# Nanobody design against EthD

The target is the bacterial ethyl tert-butyl ether degradation protein EthD.

Target sequence: MVKIVFCLRRNPAMSTEEFQDYWRNRHASLVAERAASLGILRYVQSHRLQTAAFDYMADERGCHVPPYDGVAELWFGSEKVLTRTKAPPEAALEATRDLIADEARFIDLQNSPIFVAVEHEIL

Starting nanobody, numbered sequentially along the chain: QVQLVETGGGLVQPGGSLRLSCAASGFTGIIVGMGWARQVPGKGLEWVSYILGAIIIYYQDSVKGRFTISRDNAKSTVYLQMNSLKPEDTAVYYCATEEYDVEDGEFYASWGQGTQVTVSS

This is the structural model for those sequences.
Amino acid sequence: MVKIVFCLRRNPAMSTEEFQDYWRNRHASLVAERAASLGILRYVQSHRLQTAAFDYMADERGCHVPPYDGVAELWFGSEKVLTRTKAPPEAALEATRDLIADEARFIDLQNSPIFVAVEHEIL
Amino acid sequence: QVQLVETGGGLVQPGGSLRLSCAASGFTGIIVGMGWARQVPGKGLEWVSYILGAIIIYYQDSVKGRFTISRDNAKSTVYLQMNSLKPEDTAVYYCATEEYDVEDGEFYASWGQGTQVTVSS
Repeated sequence: MVKIVFCLRRNPAMSTEEFQDYWRNRHASLVAERAASLGILRYVQSHRLQTAAFDYMADERGCHVPPYDGVAELWFGSEKVLTRTKAPPEAALEATRDLIADEARFIDLQNSPIFVAVEHEIL
Repeated sequence: QVQLVETGGGLVQPGGSLRLSCAASGFTGIIVGMGWARQVPGKGLEWVSYILGAIIIYYQDSVKGRFTISRDNAKSTVYLQMNSLKPEDTAVYYCATEEYDVEDGEFYASWGQGTQVTVSS
């Protein structure tokens, strides 16, 4: 099992509140509707808490990179779902395009890293 | 106006290697896909390899394990590393891109002029 980790920076034209609302209430539905055609087994959104109460964690470690506004995680059965040797089904291509187009509405895509990971459960 | 600059084609012996490169410029939207198709003599145009997004990769069965596609997003450039070349890989190779325009909400395809790859003794 592998996952996509998408580290989101908010579209600067949106407030934090608008970004969180769009992501949770609009974009989430699109992902859910496309999940089967894309092979998504699980989808989780982590929204950064809007508080200074936890800033000390970065300060005491000398972390200087601004935090992301959130993290999306999407699970797949294997890497083979993402790397294909047959032409992708048209539904999967259209679902991918639909997600990218919607992401461009609320995500600063050029500043938002995305990568594939494997999990190692430690606890 | 999108321009695609292809390099790296040429004549090579069977078993040899070539690296194709394609740099995109003049786009106004987001480059969401990049890849390579080829025109084999006497056959239609066929996809060789394509990247959609950062990590979704397609390879035609006949090239998997021999060819590797890669992308440098900072340079808007796609590469095709071709190893263990065979005479049947002889073709005109075309670079293709897919762009998403945020303002009109449409996807656009662009194609290069093609570069000849010839695998022959």

All structures and binding effects described here are computed, not measured.

(1) Changing the binder's isoleucine 57 to tyrosine, in CDR2, lowers predicted affinity relative to the starting design. Ile57 forms backbone hydrogen bonds with target loop residues Leu82 and Arg84, whereas the candidate cannot be placed reliably. The starting design remains the parent, meaning the best design so far.

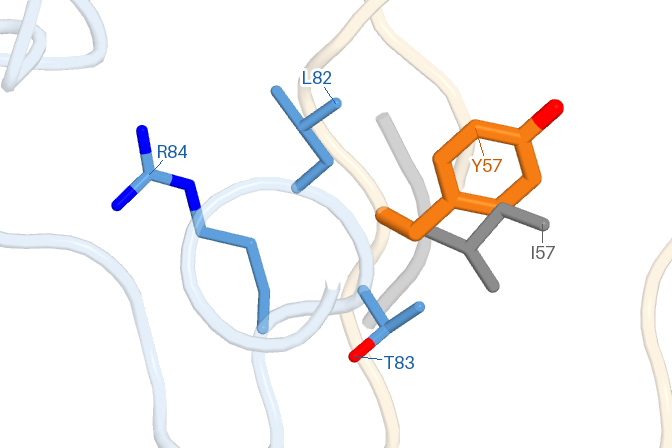
Isoleucine 57 to tyrosine near target Leu82, Thr83 and Arg84, with the old side chain gray, the new one orange and target residues blue. Dashes in these pictures mark polar contacts in a single prediction; only those that persist from model to model count as bonds in the text.

(2) Three CDR2 substitutions, isoleucine 55 to phenylalanine, isoleucine 56 to leucine and isoleucine 57 to tyrosine, score far above the parent. The binder shifts. Where Ile55 only grazes the target, Phe55 lies against its Ile4, Phe76, Leu82 and Val116. Leu56 settles on target Leu82, and Tyr57 trades the backbone bonds for contact with Thr83. An aromatic ring plausibly suits this hydrophobic patch, but the credit is shared. All three are carried forward.

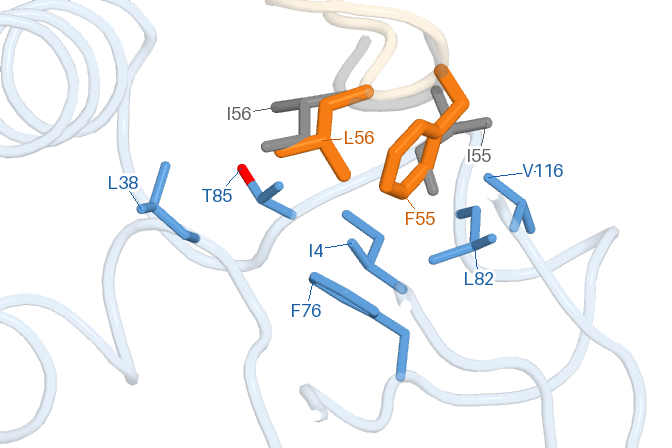
Isoleucine 55 to phenylalanine and isoleucine 56 to leucine, superposed near target Ile4, Phe76, Leu82 and Val116.

(3) Phenylalanine 55 to isoleucine, leucine 56 to asparagine and tyrosine 100 to asparagine are together expected to hurt greatly. No dependable pose emerges. The candidate shrinks or makes polar the side chains covering the target's Phe76, Leu82 and Ile100, probably sacrificing hydrophobic burial.

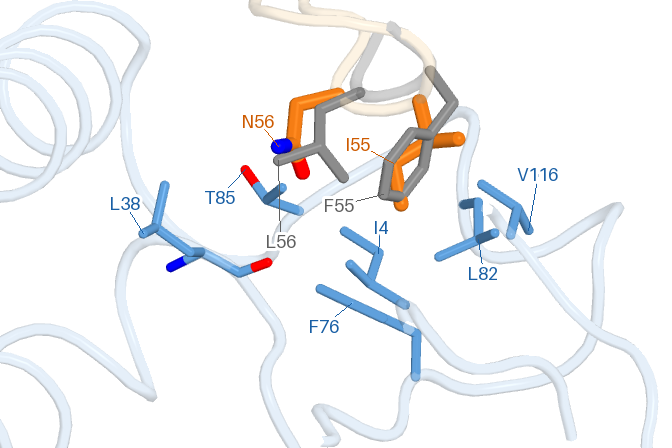
Phenylalanine 55 to isoleucine and leucine 56 to asparagine, superposed near target Ile4, Phe76 and Leu82.

(4) With tyrosine 100 to isoleucine alone, in CDR3, predicted affinity is much lower. The binder's Tyr100 spans Ile100 and Ala101 on a target helix, while isoleucine reaches only Ala101. Being hydrophobic is apparently not enough here.

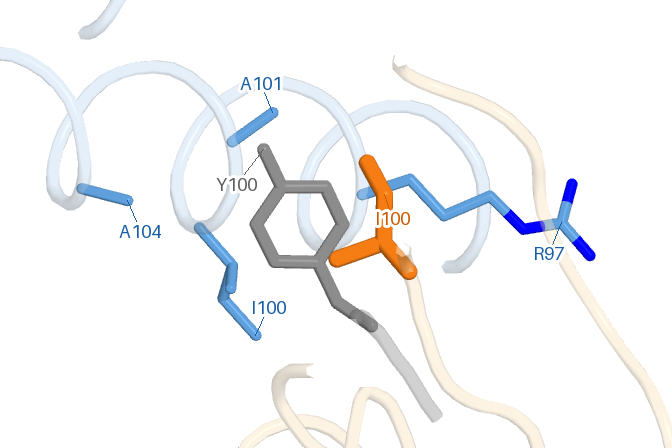
Tyrosine 100 to isoleucine beside target Arg97, Ile100, Ala101 and Ala104.

(5) Valine 102 to isoleucine with phenylalanine 107 to glutamine, both in CDR3, scores far below the parent. The binder's position becomes uncertain. In the parent, Val102 touches target Ala104, and Phe107 covers target Arg97 and Ala101. Either crowding at 102 or losing the ring at 107 could be responsible.

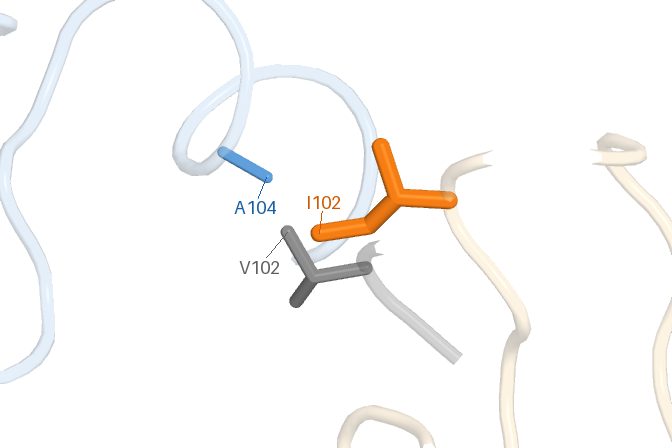
Valine 102 to isoleucine beside target Ala104.

(6) Predicted affinity is far lower for phenylalanine 55 to lysine, tyrosine 57 to alanine and tyrosine 58 to arginine. No convincing complex forms in the model. Three CDR2 rings disappear, and positive charges replace those facing the target's Ile4–Phe76 patch and its Pro89 and Ala92. Burying charge against such nonpolar surfaces is generally costly.

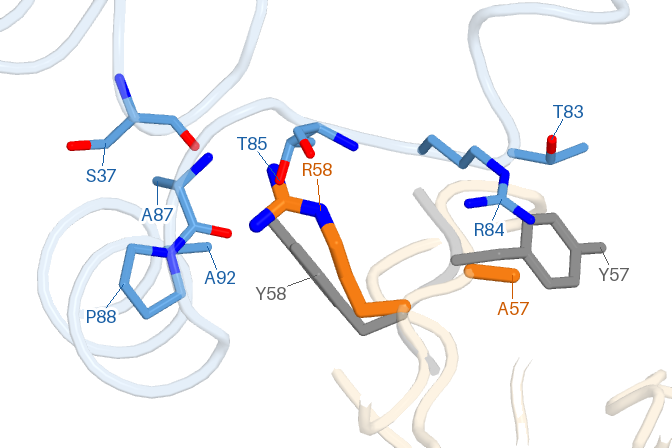
Tyrosine 58 to arginine and tyrosine 57 to alanine, superposed near target Thr83, Pro88 and Ala92.

(7) Phenylalanine 107 to serine is expected to hurt. Serine still touches target Arg97 but loses Ala101, and a new backbone hydrogen bond from binder Tyr59 to target Lys86 does not compensate. The broad ring seems better suited to covering this helix.

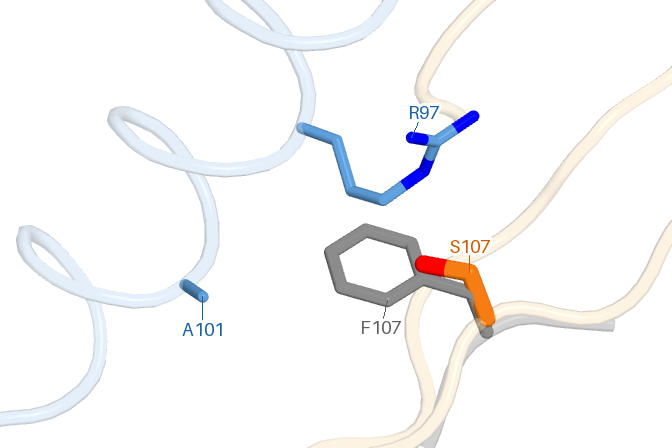
Phenylalanine 107 to serine beside target Arg97 and Ala101.

(8) A candidate with valine 32 to leucine, leucine 52 to tryptophan and leucine 56 to isoleucine scores far below the parent. Its placement is unresolved. The parent's Val32, in CDR1, meets target Thr96 and Ile100, and its Leu52, in CDR2, meets Ala92, Leu93 and Thr96. Larger side chains may not fit against this helix, though the three effects cannot be separated.

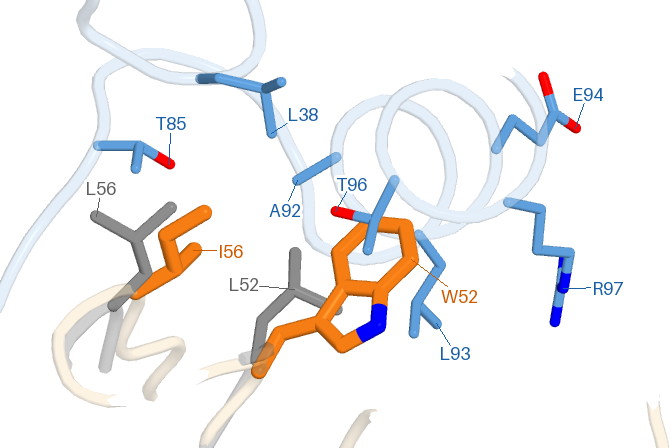
Leucine 52 to tryptophan and leucine 56 to isoleucine, superposed near target Leu38, Ala92, Leu93 and Thr96.

(9) Combining tyrosine 58 to leucine with valine 102 to proline is expected to hurt badly. Again there is no reliable pose. Leucine removes the ring resting on target Pro89 and Ala92, while proline may distort CDR3 where it meets target Ala104.

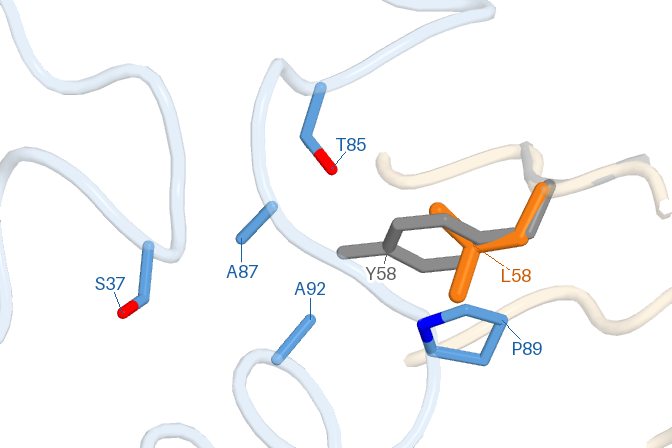
Tyrosine 58 to leucine, superposed near target Ala87, Pro89 and Ala92.

(10) Leucine 56 to isoleucine with aspartate 104 to serine gives higher predicted affinity. The side chain at 56 moves from target Leu82 to Leu38 and Val81, and binder Tyr50 gains contact with target Pro88. Neither residue at binder position 104, in CDR3, touches the target consistently. Better hydrophobic fit at 56 is plausible, but removing the charge may also matter. Both substitutions enter the parent.

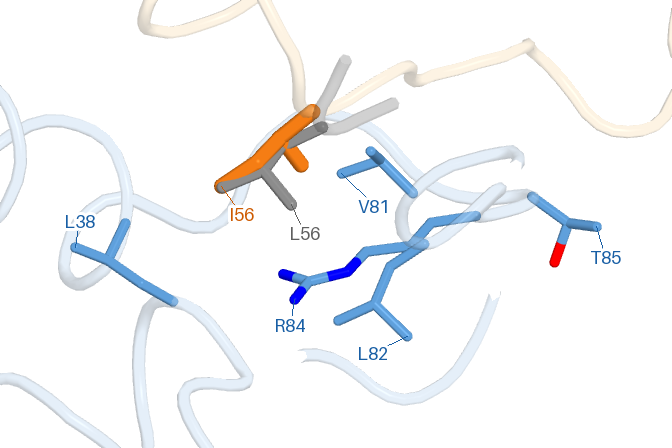
Leucine 56 to isoleucine among target Leu38, Val81 and Leu82.

(11) Tyrosine 100 to phenylalanine scores below the parent. The ring still covers target Ile100 and Ala101, while binder Trp47 loses target Ala87 and Pro88. The hydroxyl appears useful, but the contacts do not show why.

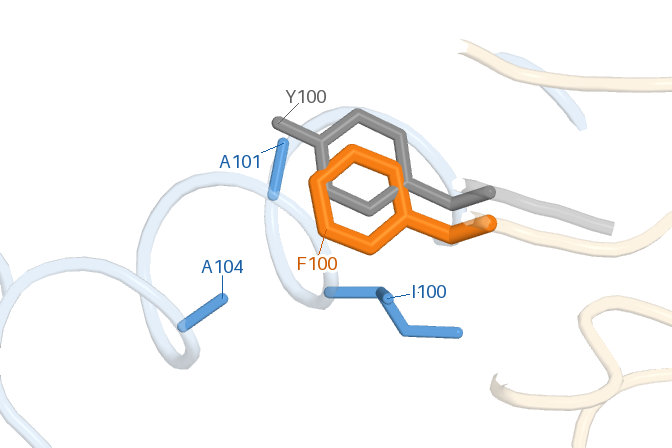
Tyrosine 100 to phenylalanine beside target Ile100, Ala101 and Ala104.

(12) Glycine 33 to leucine, in CDR1, is expected to help. Glycine makes no lasting contact, whereas leucine reaches target Leu93, probably filling a gap with nonpolar surface. Binder Trp47 and Tyr50 lose their contacts in the target's Ala87–Pro88 stretch, which therefore seem dispensable. Leu33 is kept.

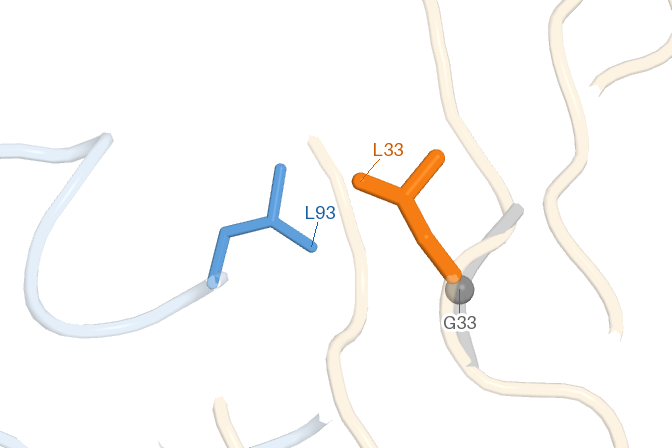
Glycine 33 to leucine beside target Leu93.

(13) Predicted affinity is higher with tyrosine 50 to phenylalanine, in CDR2. Tyr50 hydrogen-bonds to the backbone of target Pro89, while Phe50 rests against that proline. The hydrogen bond may not repay the cost of taking a hydroxyl out of water. This candidate becomes the parent.

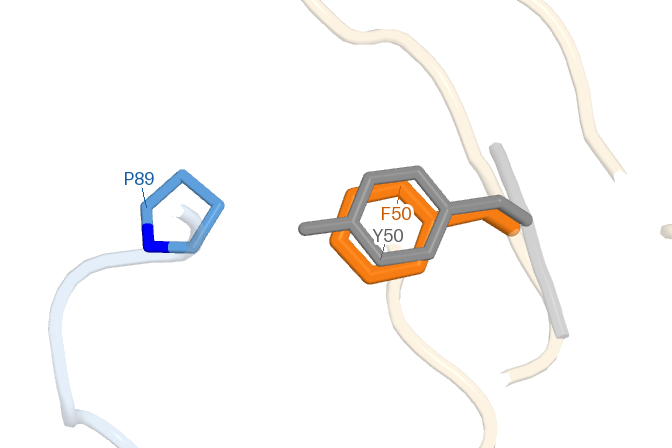
Tyrosine 50 to phenylalanine beside target Pro89.

(14) Phenylalanine 50 to tyrosine with phenylalanine 55 to leucine scores below the parent. Tyr50 only brushes target Pro89. Leu55 keeps target Ile4 but loses Phe76 and Leu82, and binder Val32 loses target Thr96. The smaller residue probably underfills the patch, although restoring Tyr50 could itself account for the decline.

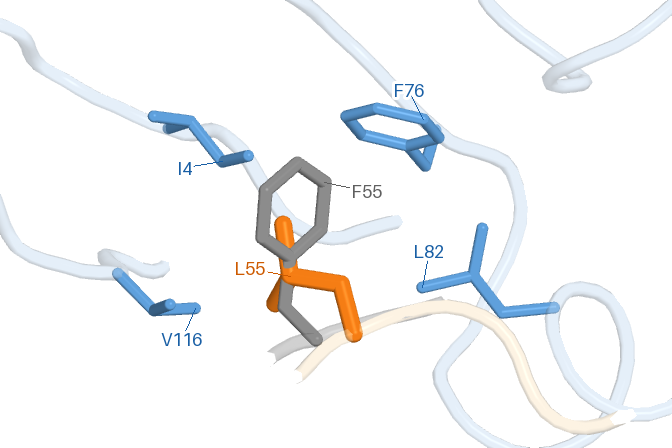
Phenylalanine 55 to leucine near target Ile4, Phe76, Leu82 and Val116.

(15) Valine 32 to leucine, tyrosine 57 to arginine and glutamate 98 to histidine together give much lower predicted affinity. The binder has no well-defined position. The candidate removes the salt bridge from CDR3's Glu98 to target Arg97, puts a charge where Tyr57 now meets target Val81, and enlarges residue 32. Any of these could contribute.

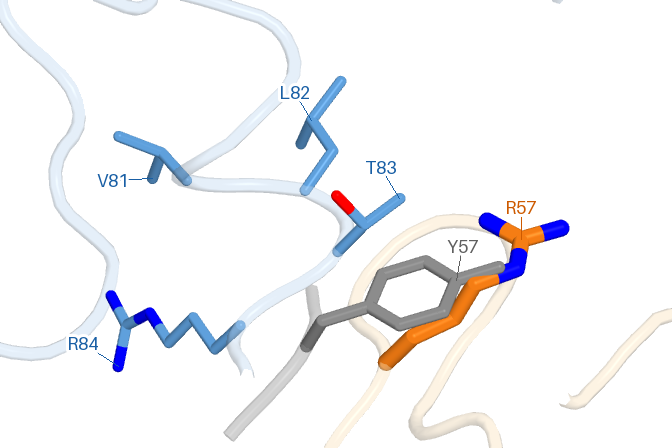
Tyrosine 57 to arginine near target Val81, Leu82, Thr83 and Arg84.

(16) Tyrosine 58 to isoleucine is expected to hurt. Both side chains touch target Pro89, while binder Ile30 gains target Leu109 and binder Val32 loses target Thr96. A flat ring may suit the proline better, though the contacts do not settle this.

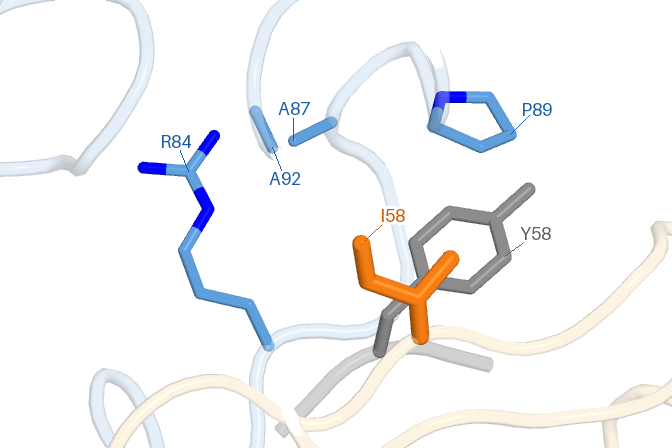
Tyrosine 58 to isoleucine near target Ala87, Pro89 and Ala92.

The best design overall is candidate 13, which scores far above the start and has a confidently modelled interface. It carries Leu33, Phe50, Phe55, Tyr57 and Ser104, with position 56 back at its original isoleucine.

Final sequence: QVQLVETGGGLVQPGGSLRLSCAASGFTGIIVLMGWARQVPGKGLEWVSFILGAFIYYYQDSVKGRFTISRDNAKSTVYLQMNSLKPEDTAVYYCATEEYDVESGEFYASWGQGTQVTVSS

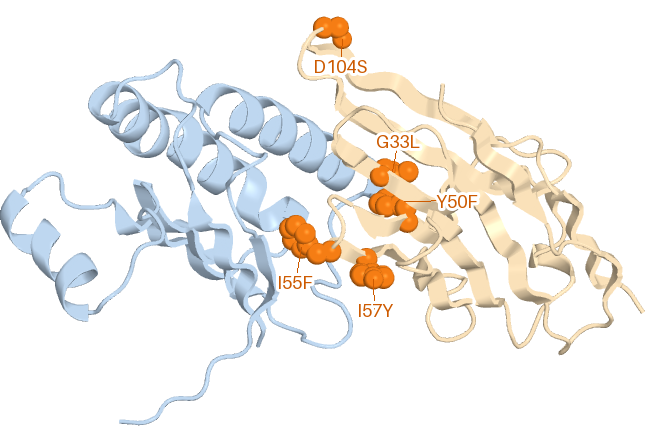
The final complex, with the target pale blue, the binder pale orange and side chains that differ from the start as orange spheres.

The predictions favor a largely hydrophobic binder covering two areas of EthD. At the strands and neighboring loop, they favor an aromatic residue at binder position 55 against target Ile4, Phe76 and Leu82, accompanied by Ile56 on target Leu38 and Tyr57 on target Val81. These preferences come from combined substitutions, and Tyr57 alone scores below the start.

Along the target's helical surface, they favor rings at binder positions 50 and 58 against Pro89, with phenylalanine preferred at 50. Aliphatic Ile30, Val32, Leu33 and Leu52 cover the target from Ala92 to Ile100. In CDR3, the binder's Tyr100 and Phe107 cover target Arg97, Ile100 and Ala101, Val102 meets target Ala104, and Glu98 pairs with Arg97, though that salt bridge is never tested alone.

The predictions argue against replacing the rings at 58, 100 or 107 with smaller side chains, and against removing the hydroxyl of Tyr100. Less certainly, since the evidence comes from combinations, they disfavor added bulk at 32 and 52, proline at 102, and charged or polar residues at 55 through 58.